Shaping a nanobody against a CdiI immunity protein domain

The target was a CdiI immunity protein domain-containing protein from Pseudomonadota, and the sequence used may represent a single domain of it. The binding site lay on helices, where many acidic side chains mixed with hydrophobic ones and a few basic ones.

Target sequence: MVNKILTDIDSEISKPGFFDFFTGLDSDDVLDKRDAASFDDLWMQSFNDVDGLALSADDKNFLDSIREKVFKLSFRASGNSDIAGRVSDDIELISKSMLAGKSDSWPIKVLWDIYKKGGFPC

Starting binder, a 120-residue nanobody (VHH): QVQLVESGGGLVQAGGSLRLSCAASGFTVSGYMMNWFRRAPGKEREFVAAISTIGDRPFYTDSVQGRFTISRDHAKNTVSLQMNSLRPEDTAVYYCAAEATRRGSRKKYWGQGTRVTVSA

Predicted starting complex, target first:
Amino acid sequence: MVNKILTDIDSEISKPGFFDFFTGLDSDDVLDKRDAASFDDLWMQSFNDVDGLALSADDKNFLDSIREKVFKLSFRASGNSDIAGRVSDDIELISKSMLAGKSDSWPIKVLWDIYKKGGFPC
Amino acid sequence: QVQLVESGGGLVQAGGSLRLSCAASGFTVSGYMMNWFRRAPGKEREFVAAISTIGDRPFYTDSVQGRFTISRDHAKNTVSLQMNSLRPEDTAVYYCAAEATRRGSRKKYWGQGTRVTVSA
């Protein structure tokens, strides 16, 4: 049985046009902003906070499928494999943060909420 | 000072296998999203495969899914592409590429390419 948190995330990222905001986005500019210490330090701290989270085999397999899906969708929309890799890593961090009960944490407020309103977090 | 050097290309019959290797110098592959692209005669360069910085997660274009495997050897500072069940359509020059994904300069590095020819 896959956790509903994961199936809800999958439903959101699967909506038509979810990644349309990449049209006209300057990939180099947004990647530079993501690489800034003020952003990257919080991202890495948040990743470390949930890195030890135990996942069921079903949840792990489903999360892997979400990562593959968002890579392909965001690559199609952006034309940039580095962007697509960042999106996949973000979705994993968001998913683990929600599964860990950290729904009010930085990954939700700064990553997930931005994605849901149609933007690339930077 | 940064270099990516591809090797392992050659002539192979359809159905055969080749293993491409990409040796990096001047940087550590662990800090980069490593990619394989290819350019077939008369066509534009296309994405083939990538391996993520976090968790070494592979990604593939649909036409190679299930036949190609990308891998990273952190100790040897290399990235490889195992190509099985090769088809004439896989004939191309294959390029290794890297772009920083964390805290790096936003430099894009490309290898010189290695030629793969798949005969019918």
């Amino acid at each position: 049985m896959v956790n509903k948190i994961l199936t809800d995330i999958d439903s959101e990222i699967s909506k038509p046009g979810f990644f349309d905001f990449f049209t006209g986005l300057d990939s180099d500019d947004v990647l530079d902003k993501r690489d800034a210490a003020s952003f990257d330090d919080l991202w890495m701290q948040s990743f470390n906070d949930v890195d030890g989270l135990a996942l069921s085999a079903d949840d792990k397999n489903f999360l892997d499928s979400i990562r593959e899906k968002v890579f392909k969708l965001s690559f199609r929309a952006s034309g940039n494999s580095d962007i697509a890799g960042r999106v996949s890593d973000d979705i994993e961090l968001i998913s683990k943060s929600m599964l860990a009960g950290k729904s009010d944490s930085w990954p939700i407020k700064v990553l997930w909420d931005i994605y849901k309103k149609g933007g690339f977090p930077c | 000072q940064v270099q990516l050097v591809e090797s392992g290309g050659g002539l192979v019959q359809a159905g055969g296998s080749l293993r491409l290797s990409c040796a990096a110098s001047g940087f550590t592959v662990s800090g980069y999203m490593m990619n394989w692209f290819r350019r077939a005669p008369g066509k534009e360069r296309e994405f083939v495969a990538a391996i993520s910085t976090i968790g070494d997660r592979p990604f593939y274009t649909d036409s190679v899914q299930g036949r190609f495997t990308i891998s990273r050897d952190h100790a040897k500072n290399t990235v490889s592409l195992q190509m099985n069940s090769l088809r004439p359509e896989d004939t191309a020059v294959y390029y290794c590429a890297a772009e920083a994904t964390r805290r790096g300069s936003r430099k894009k590095y490309w290898g010189q390419g290695t030629r793969v020819t798949v005969s019918a």

Every structure and binding effect described here was inferred by computation, and none was measured. Residues are numbered sequentially along each chain, without an antibody numbering scheme.

In the starting model, binder M33, F47 and F59 gathered around target F71, while CDR3 arginines reached several target aspartates. Each candidate was made from, and compared with, the best design so far, called the reference.

1. F59->L, in CDR2, was predicted to impair binding. The phenylalanine had rested against target R67, E68 and F71, and leucine touched the same residues, although binder N35 lost its hydrogen bond to target S81. The smaller, nonaromatic side chain may have fitted this surface less closely. The starting design remained the reference.

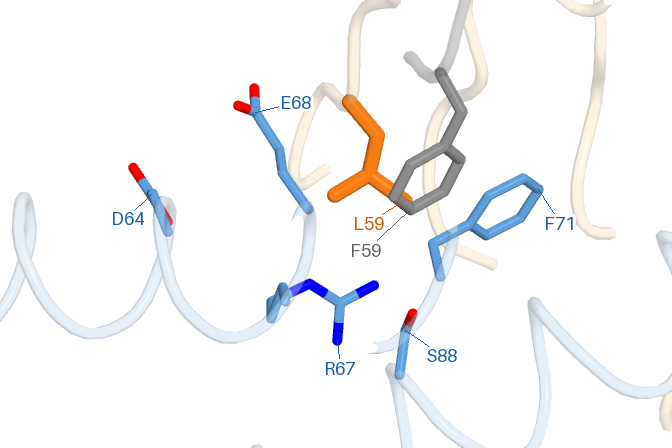
F59->L, with the old side chain in gray, the new one in orange, and target residues including R67, E68 and F71 in blue. The close-ups each come from a single predicted structure, whose polar contacts are dashed; the text goes by what most predictions agree on, which may be fewer bonds.

2. R106->D, in CDR3, was computed to be unfavorable. Arginine had lain against target D28 and L31 and formed a salt bridge with D32. With aspartate, no reliable pose emerged. Repulsion between the new carboxylate and these target aspartates was a plausible cause, and R106 was retained.

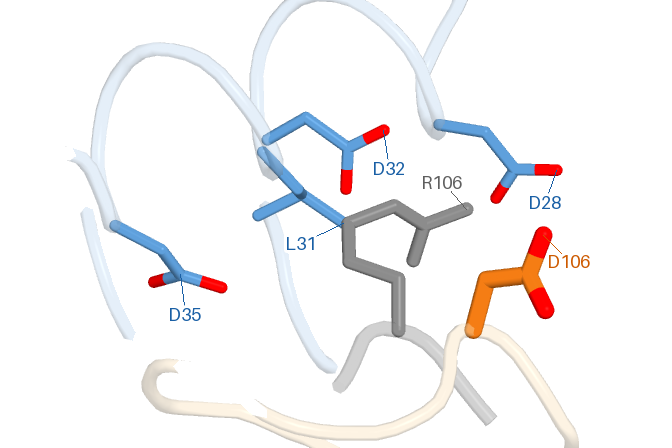
R106->D beside target D28, L31, D32 and D35.

3. F59->W was predicted to be damaging and was set aside. The complex could not be modelled with confidence, so it was unclear what became of the contacts with target R67, E68 and F71. Tryptophan may have been too bulky for the space. Together with the leucine result, this suggested that hydrophobicity alone was not enough here.

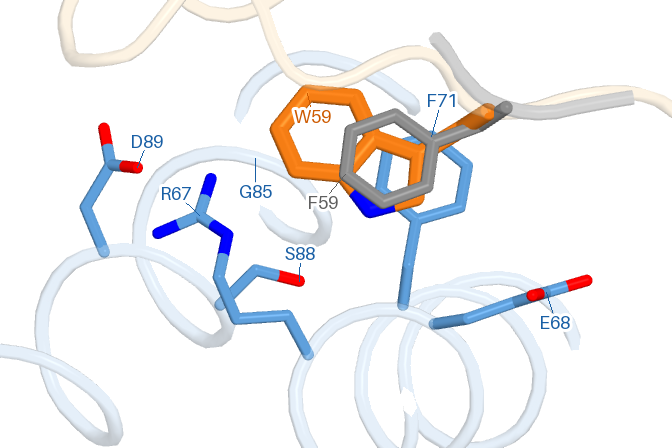
F59->W among target R67, E68, F71 and S88.

4. The CDR3 mutation K108->I was predicted to impair binding. Lysine had made no persistent contact with the target, and the isoleucine candidate had no dependable placement, so these contacts did not explain the result. The reference kept its lysine.

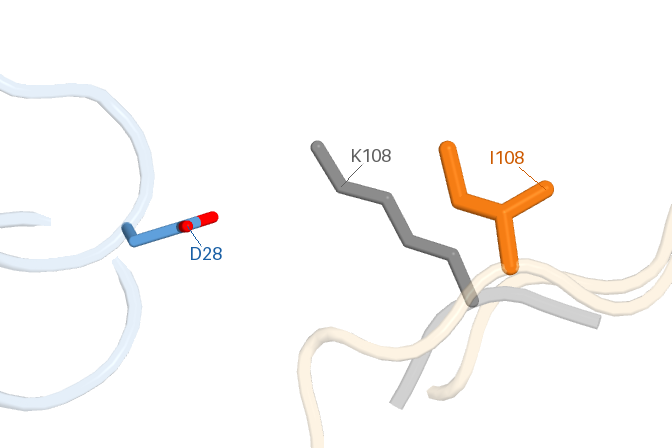
K108->I shown with target D28.

5. R106->S was computed to be unfavorable and was not kept. Serine formed a hydrogen bond to target D32, but gave up the salt bridge to that residue and the packing against D28 and L31. A short polar side chain apparently could not replace the reach and surface of arginine.

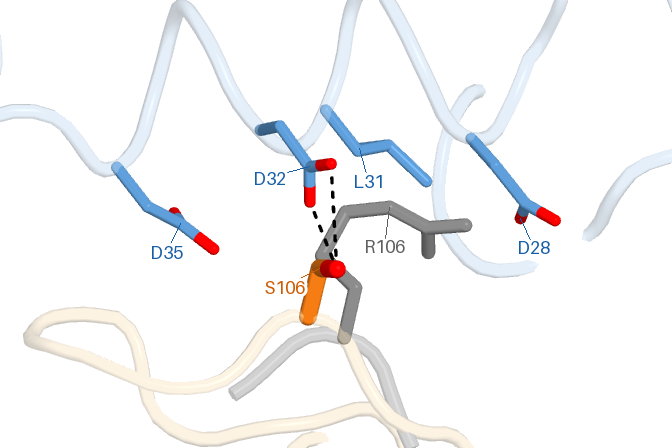
R106->S near target D28, L31, D32 and D35.

6. R106->H was predicted to be tolerated, with little change either way. Histidine lacked arginine's salt bridge, but it sat against target L31 and D32 and hydrogen-bonded to D32 and D35. Binder R102 also gained a salt bridge with target D40. The comparison with serine and aspartate suggested that this position was served by a side chain large enough to reach L31 and able to donate hydrogen bonds to the acids. The reference was unchanged.

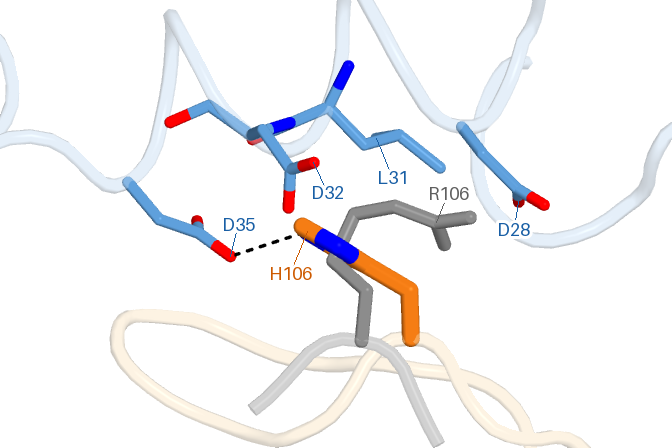
R106->H with target D28, L31, D32 and D35.

7. For R103->N, in CDR3, the computed effect was neutral. Arginine had touched target A37 and D40 and formed salt bridges with D40 and D41. Asparagine made no lasting contact, while binder D62 gained packing against target K72. The arginine's ion pairs may have contributed little overall, as often happens when water competes for charged groups. R103 stayed in the reference.

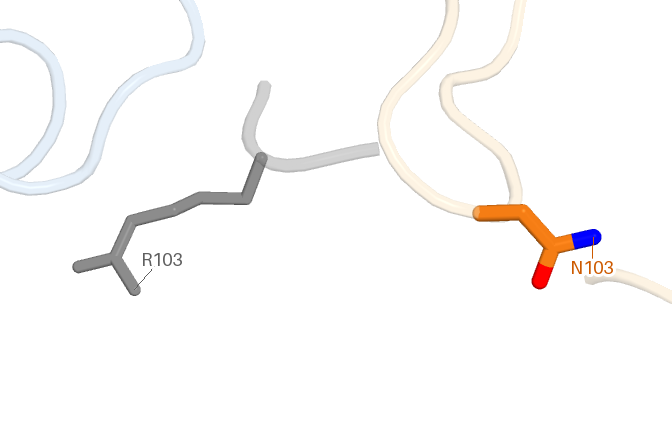
R103->N, with the old binder laid onto the new pose and no target residue near enough to be drawn.

8. S52->Y, in CDR2, was predicted to be damaging. Serine had only grazed target R67, and the tyrosine candidate yielded no trustworthy pose. There may have been no room for a large ring, since a lightly contacting residue need not have empty space beside it. The mutation was dropped.

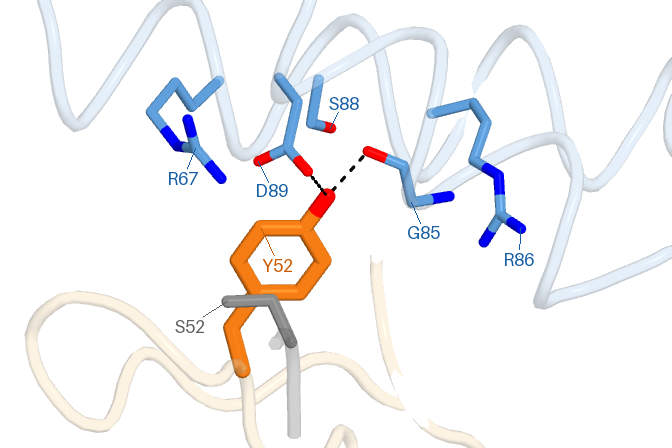
S52->Y shown with target R67, G85, R86, S88 and D89.

9. R57->V, in CDR2, was predicted to improve binding greatly. Arginine had formed salt bridges with target D64 and E92, but had also pressed against target R67, bringing positive charges together. Valine kept the packing on R67 without the charge, and binder I54 gained a backbone hydrogen bond to that residue. Relief of the repulsion, along with the new bond, probably outweighed the lost salt bridges. This candidate became the reference.

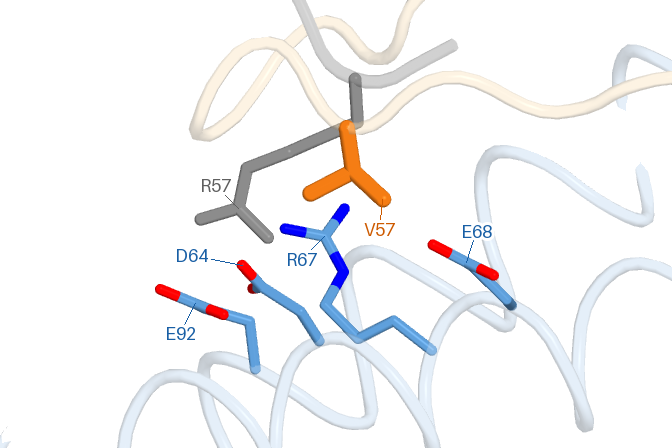
R57->V among target D64, R67, E68 and E92.

10. F59->L, now in the presence of V57, was computed to be strongly unfavorable. In this reference, phenylalanine contacted target E68, F71 and S88. Leucine retained E68 and F71 but no longer reached S88. Its poor showing in both backgrounds suggested that the flat ring filled this space better than a branched chain, and F59 was kept.

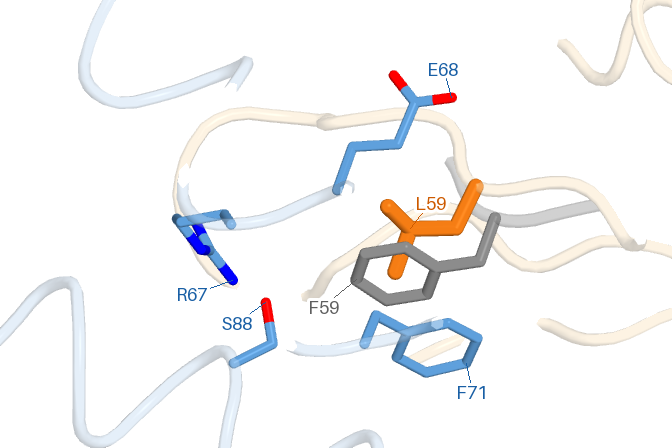
F59->L beside target R67, E68, F71 and S88.

11. T101->Y, in CDR3, was predicted to be tolerated. Threonine had only brushed target D35, whereas tyrosine lay against it and formed a hydrogen bond to target R86. The added contacts brought no clear computed benefit, for reasons they did not reveal. Threonine remained in the reference.

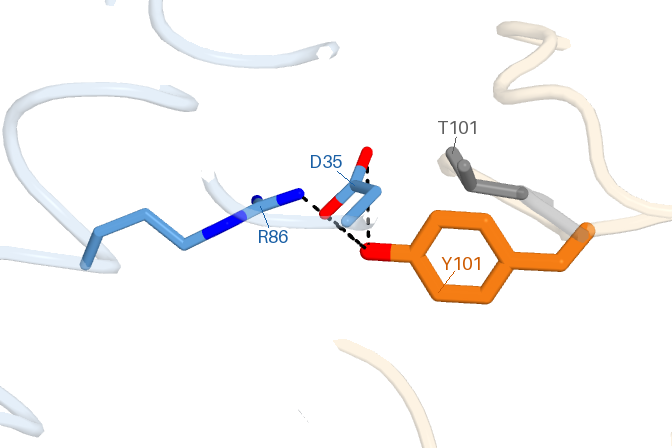
T101->Y with target D35 and R86.

12. The CDR2 mutation I54->D was predicted to impair binding. Isoleucine had nestled against target W43, F47, D89 and E92. Aspartate preserved the backbone hydrogen bond to target R67, but lost that packing and placed a negative charge near E92. Binder V57 gained contact with target D64 and E68, while binder F59 left target S88 and binder R103 lost its salt bridge to target D41. A carboxylate was probably a poor match for aromatic and acidic neighbors, and I54 was retained.

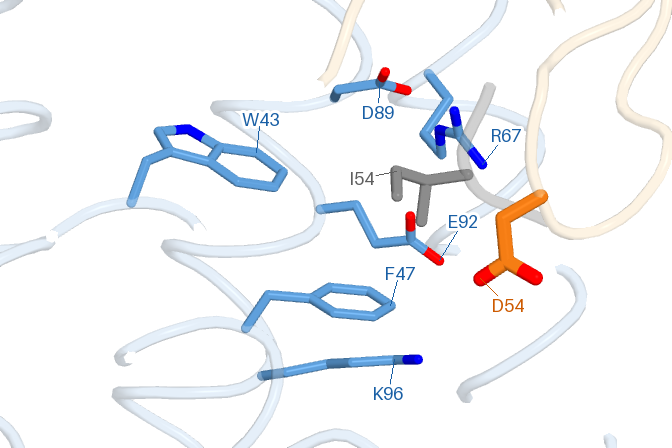
I54->D among target W43, F47, R67, D89 and E92.

13. T53->R, in CDR2, was predicted to be highly advantageous. Threonine had made only glancing contact with target D89, whereas arginine reached target D40 and formed a salt bridge. Binder R103 lost its own bridge to target D41, apparently at little cost, consistent with candidate 7. The long, positive side chain probably gave CDR2 a useful hold on this acidic region. R53 joined V57 in the new reference.

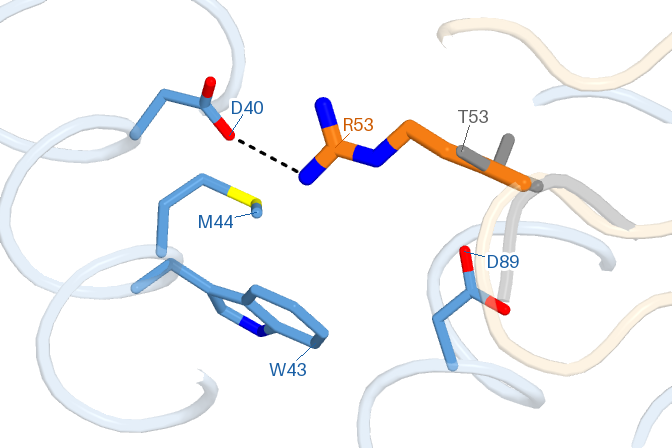
T53->R near target D40, W43, M44 and D89.

14. E99->N, in CDR3, left predicted binding about the same. Glutamate had formed a salt bridge with target R86 while lying against the like-charged target D82. Asparagine kept the D82 packing and shed both charge interactions. Binder N35 gained a hydrogen bond to target D82, and binder M33 gained contact with target F71. However, binder R53 came close to positive target R86, and binder I54 lost its bond to target R67 and its packing on D89 and E92. Gains and losses seemed to cancel, and the reference stood.

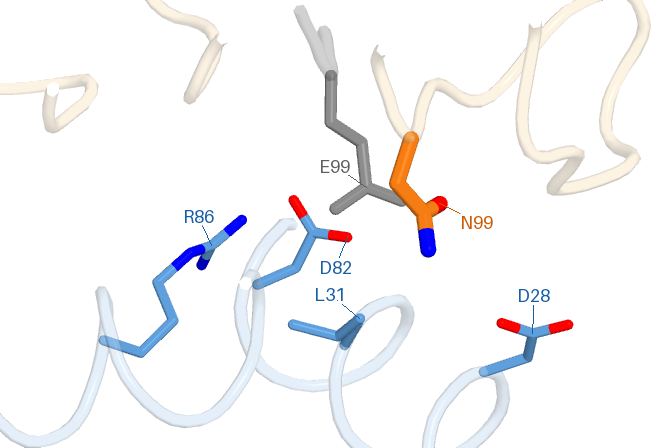
E99->N shown with target D28, L31, D82 and R86.

15. F59->Y was predicted to be severely damaging. Tyrosine kept contact with target F71 and S88 and hydrogen-bonded to target R67, but left E68. Binder I54 lost its backbone bond to R67 and its packing on target D89 and E92. New contacts of binder I54 with target M44 and binder M33 with target F71 did not compensate. The hydroxyl may have disturbed the fit around R67, although the same I54 losses were tolerated in candidate 14 and could not alone explain so large an effect. Phenylalanine stayed.

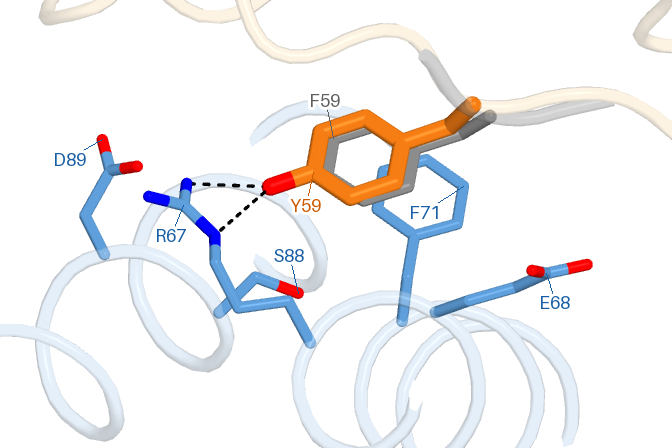
F59->Y beside target R67, E68, F71, S88 and D89.

16. M33->L, in CDR1, was computed to be favorable. Methionine had rested on target G85, and leucine covered both G85 and D82, although binder I54 lost contact with target E92. The branched, less flexible side chain may have sat more snugly on the helix surface left open by glycine. This mutation was carried forward.

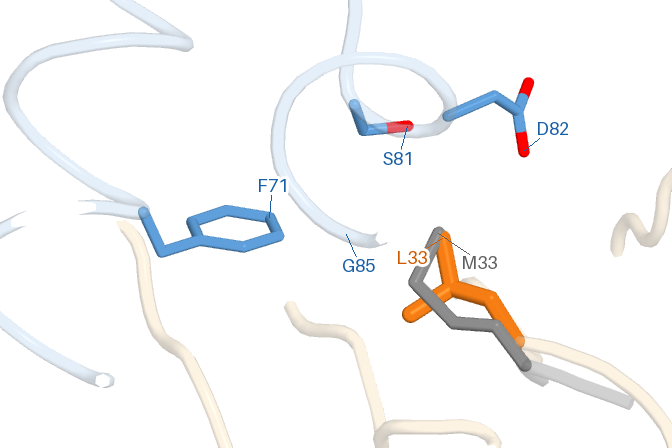
M33->L near target F71, S81, D82 and G85.

The best design overall carried M33->L/T53->R/R57->V and was predicted to bind far better than the starting nanobody, with a confidently modelled interface.

Final sequence: QVQLVESGGGLVQAGGSLRLSCAASGFTVSGYLMNWFRRAPGKEREFVAAISRIGDVPFYTDSVQGRFTISRDHAKNTVSLQMNSLRPEDTAVYYCAAEATRRGSRKKYWGQGTRVTVSA

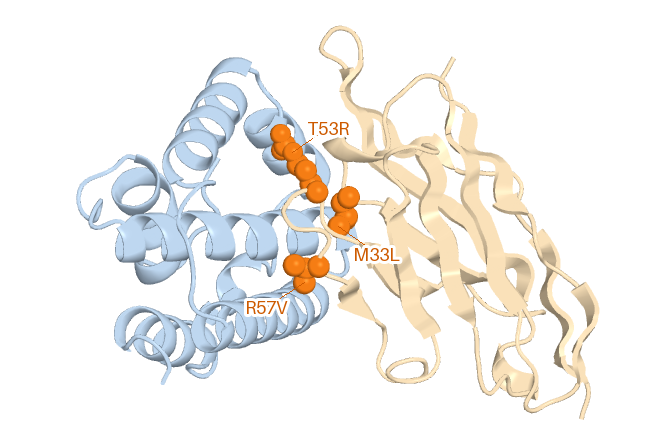
The whole final complex, with the target in pale blue, the binder in pale orange, and the side chains changed by M33->L/T53->R/R57->V as orange spheres.

Taken together, the predictions favored a closely fitted, largely hydrophobic CDR2. This meant phenylalanine at binder position 59 against target E68, F71 and S88, isoleucine at 54 against target W43, F47 and D89, and a small, uncharged valine at 57 against target R67, which also bonded to the backbone of binder I54. In CDR1, leucine at 33 was preferred over methionine against target D82 and G85. Binder F47 and A50 added packing on target F71, binder N35 bonded to target S81, and binder D62 paired with target K72, though these positions were never varied.

Positive charge was favored where it met the target's acids. Binder R53 paired with target D40, and binder R106 with target D28 and D32, although histidine was an acceptable substitute at 106. Lysine was preferred over isoleucine at binder position 108 and paired with target D82 in the final model. Binder positions 99, 101 and 103 each accepted the substitution tried.

The predictions disfavored arginine at 57 beside target R67, aspartate at 54 or 106, a short serine at 106, a bulky tyrosine at 52, and every tested replacement of binder F59. Added contacts did not always improve predicted binding, and lost salt bridges did not always impair it, so each side chain was best judged by its fit and by all the charges around it.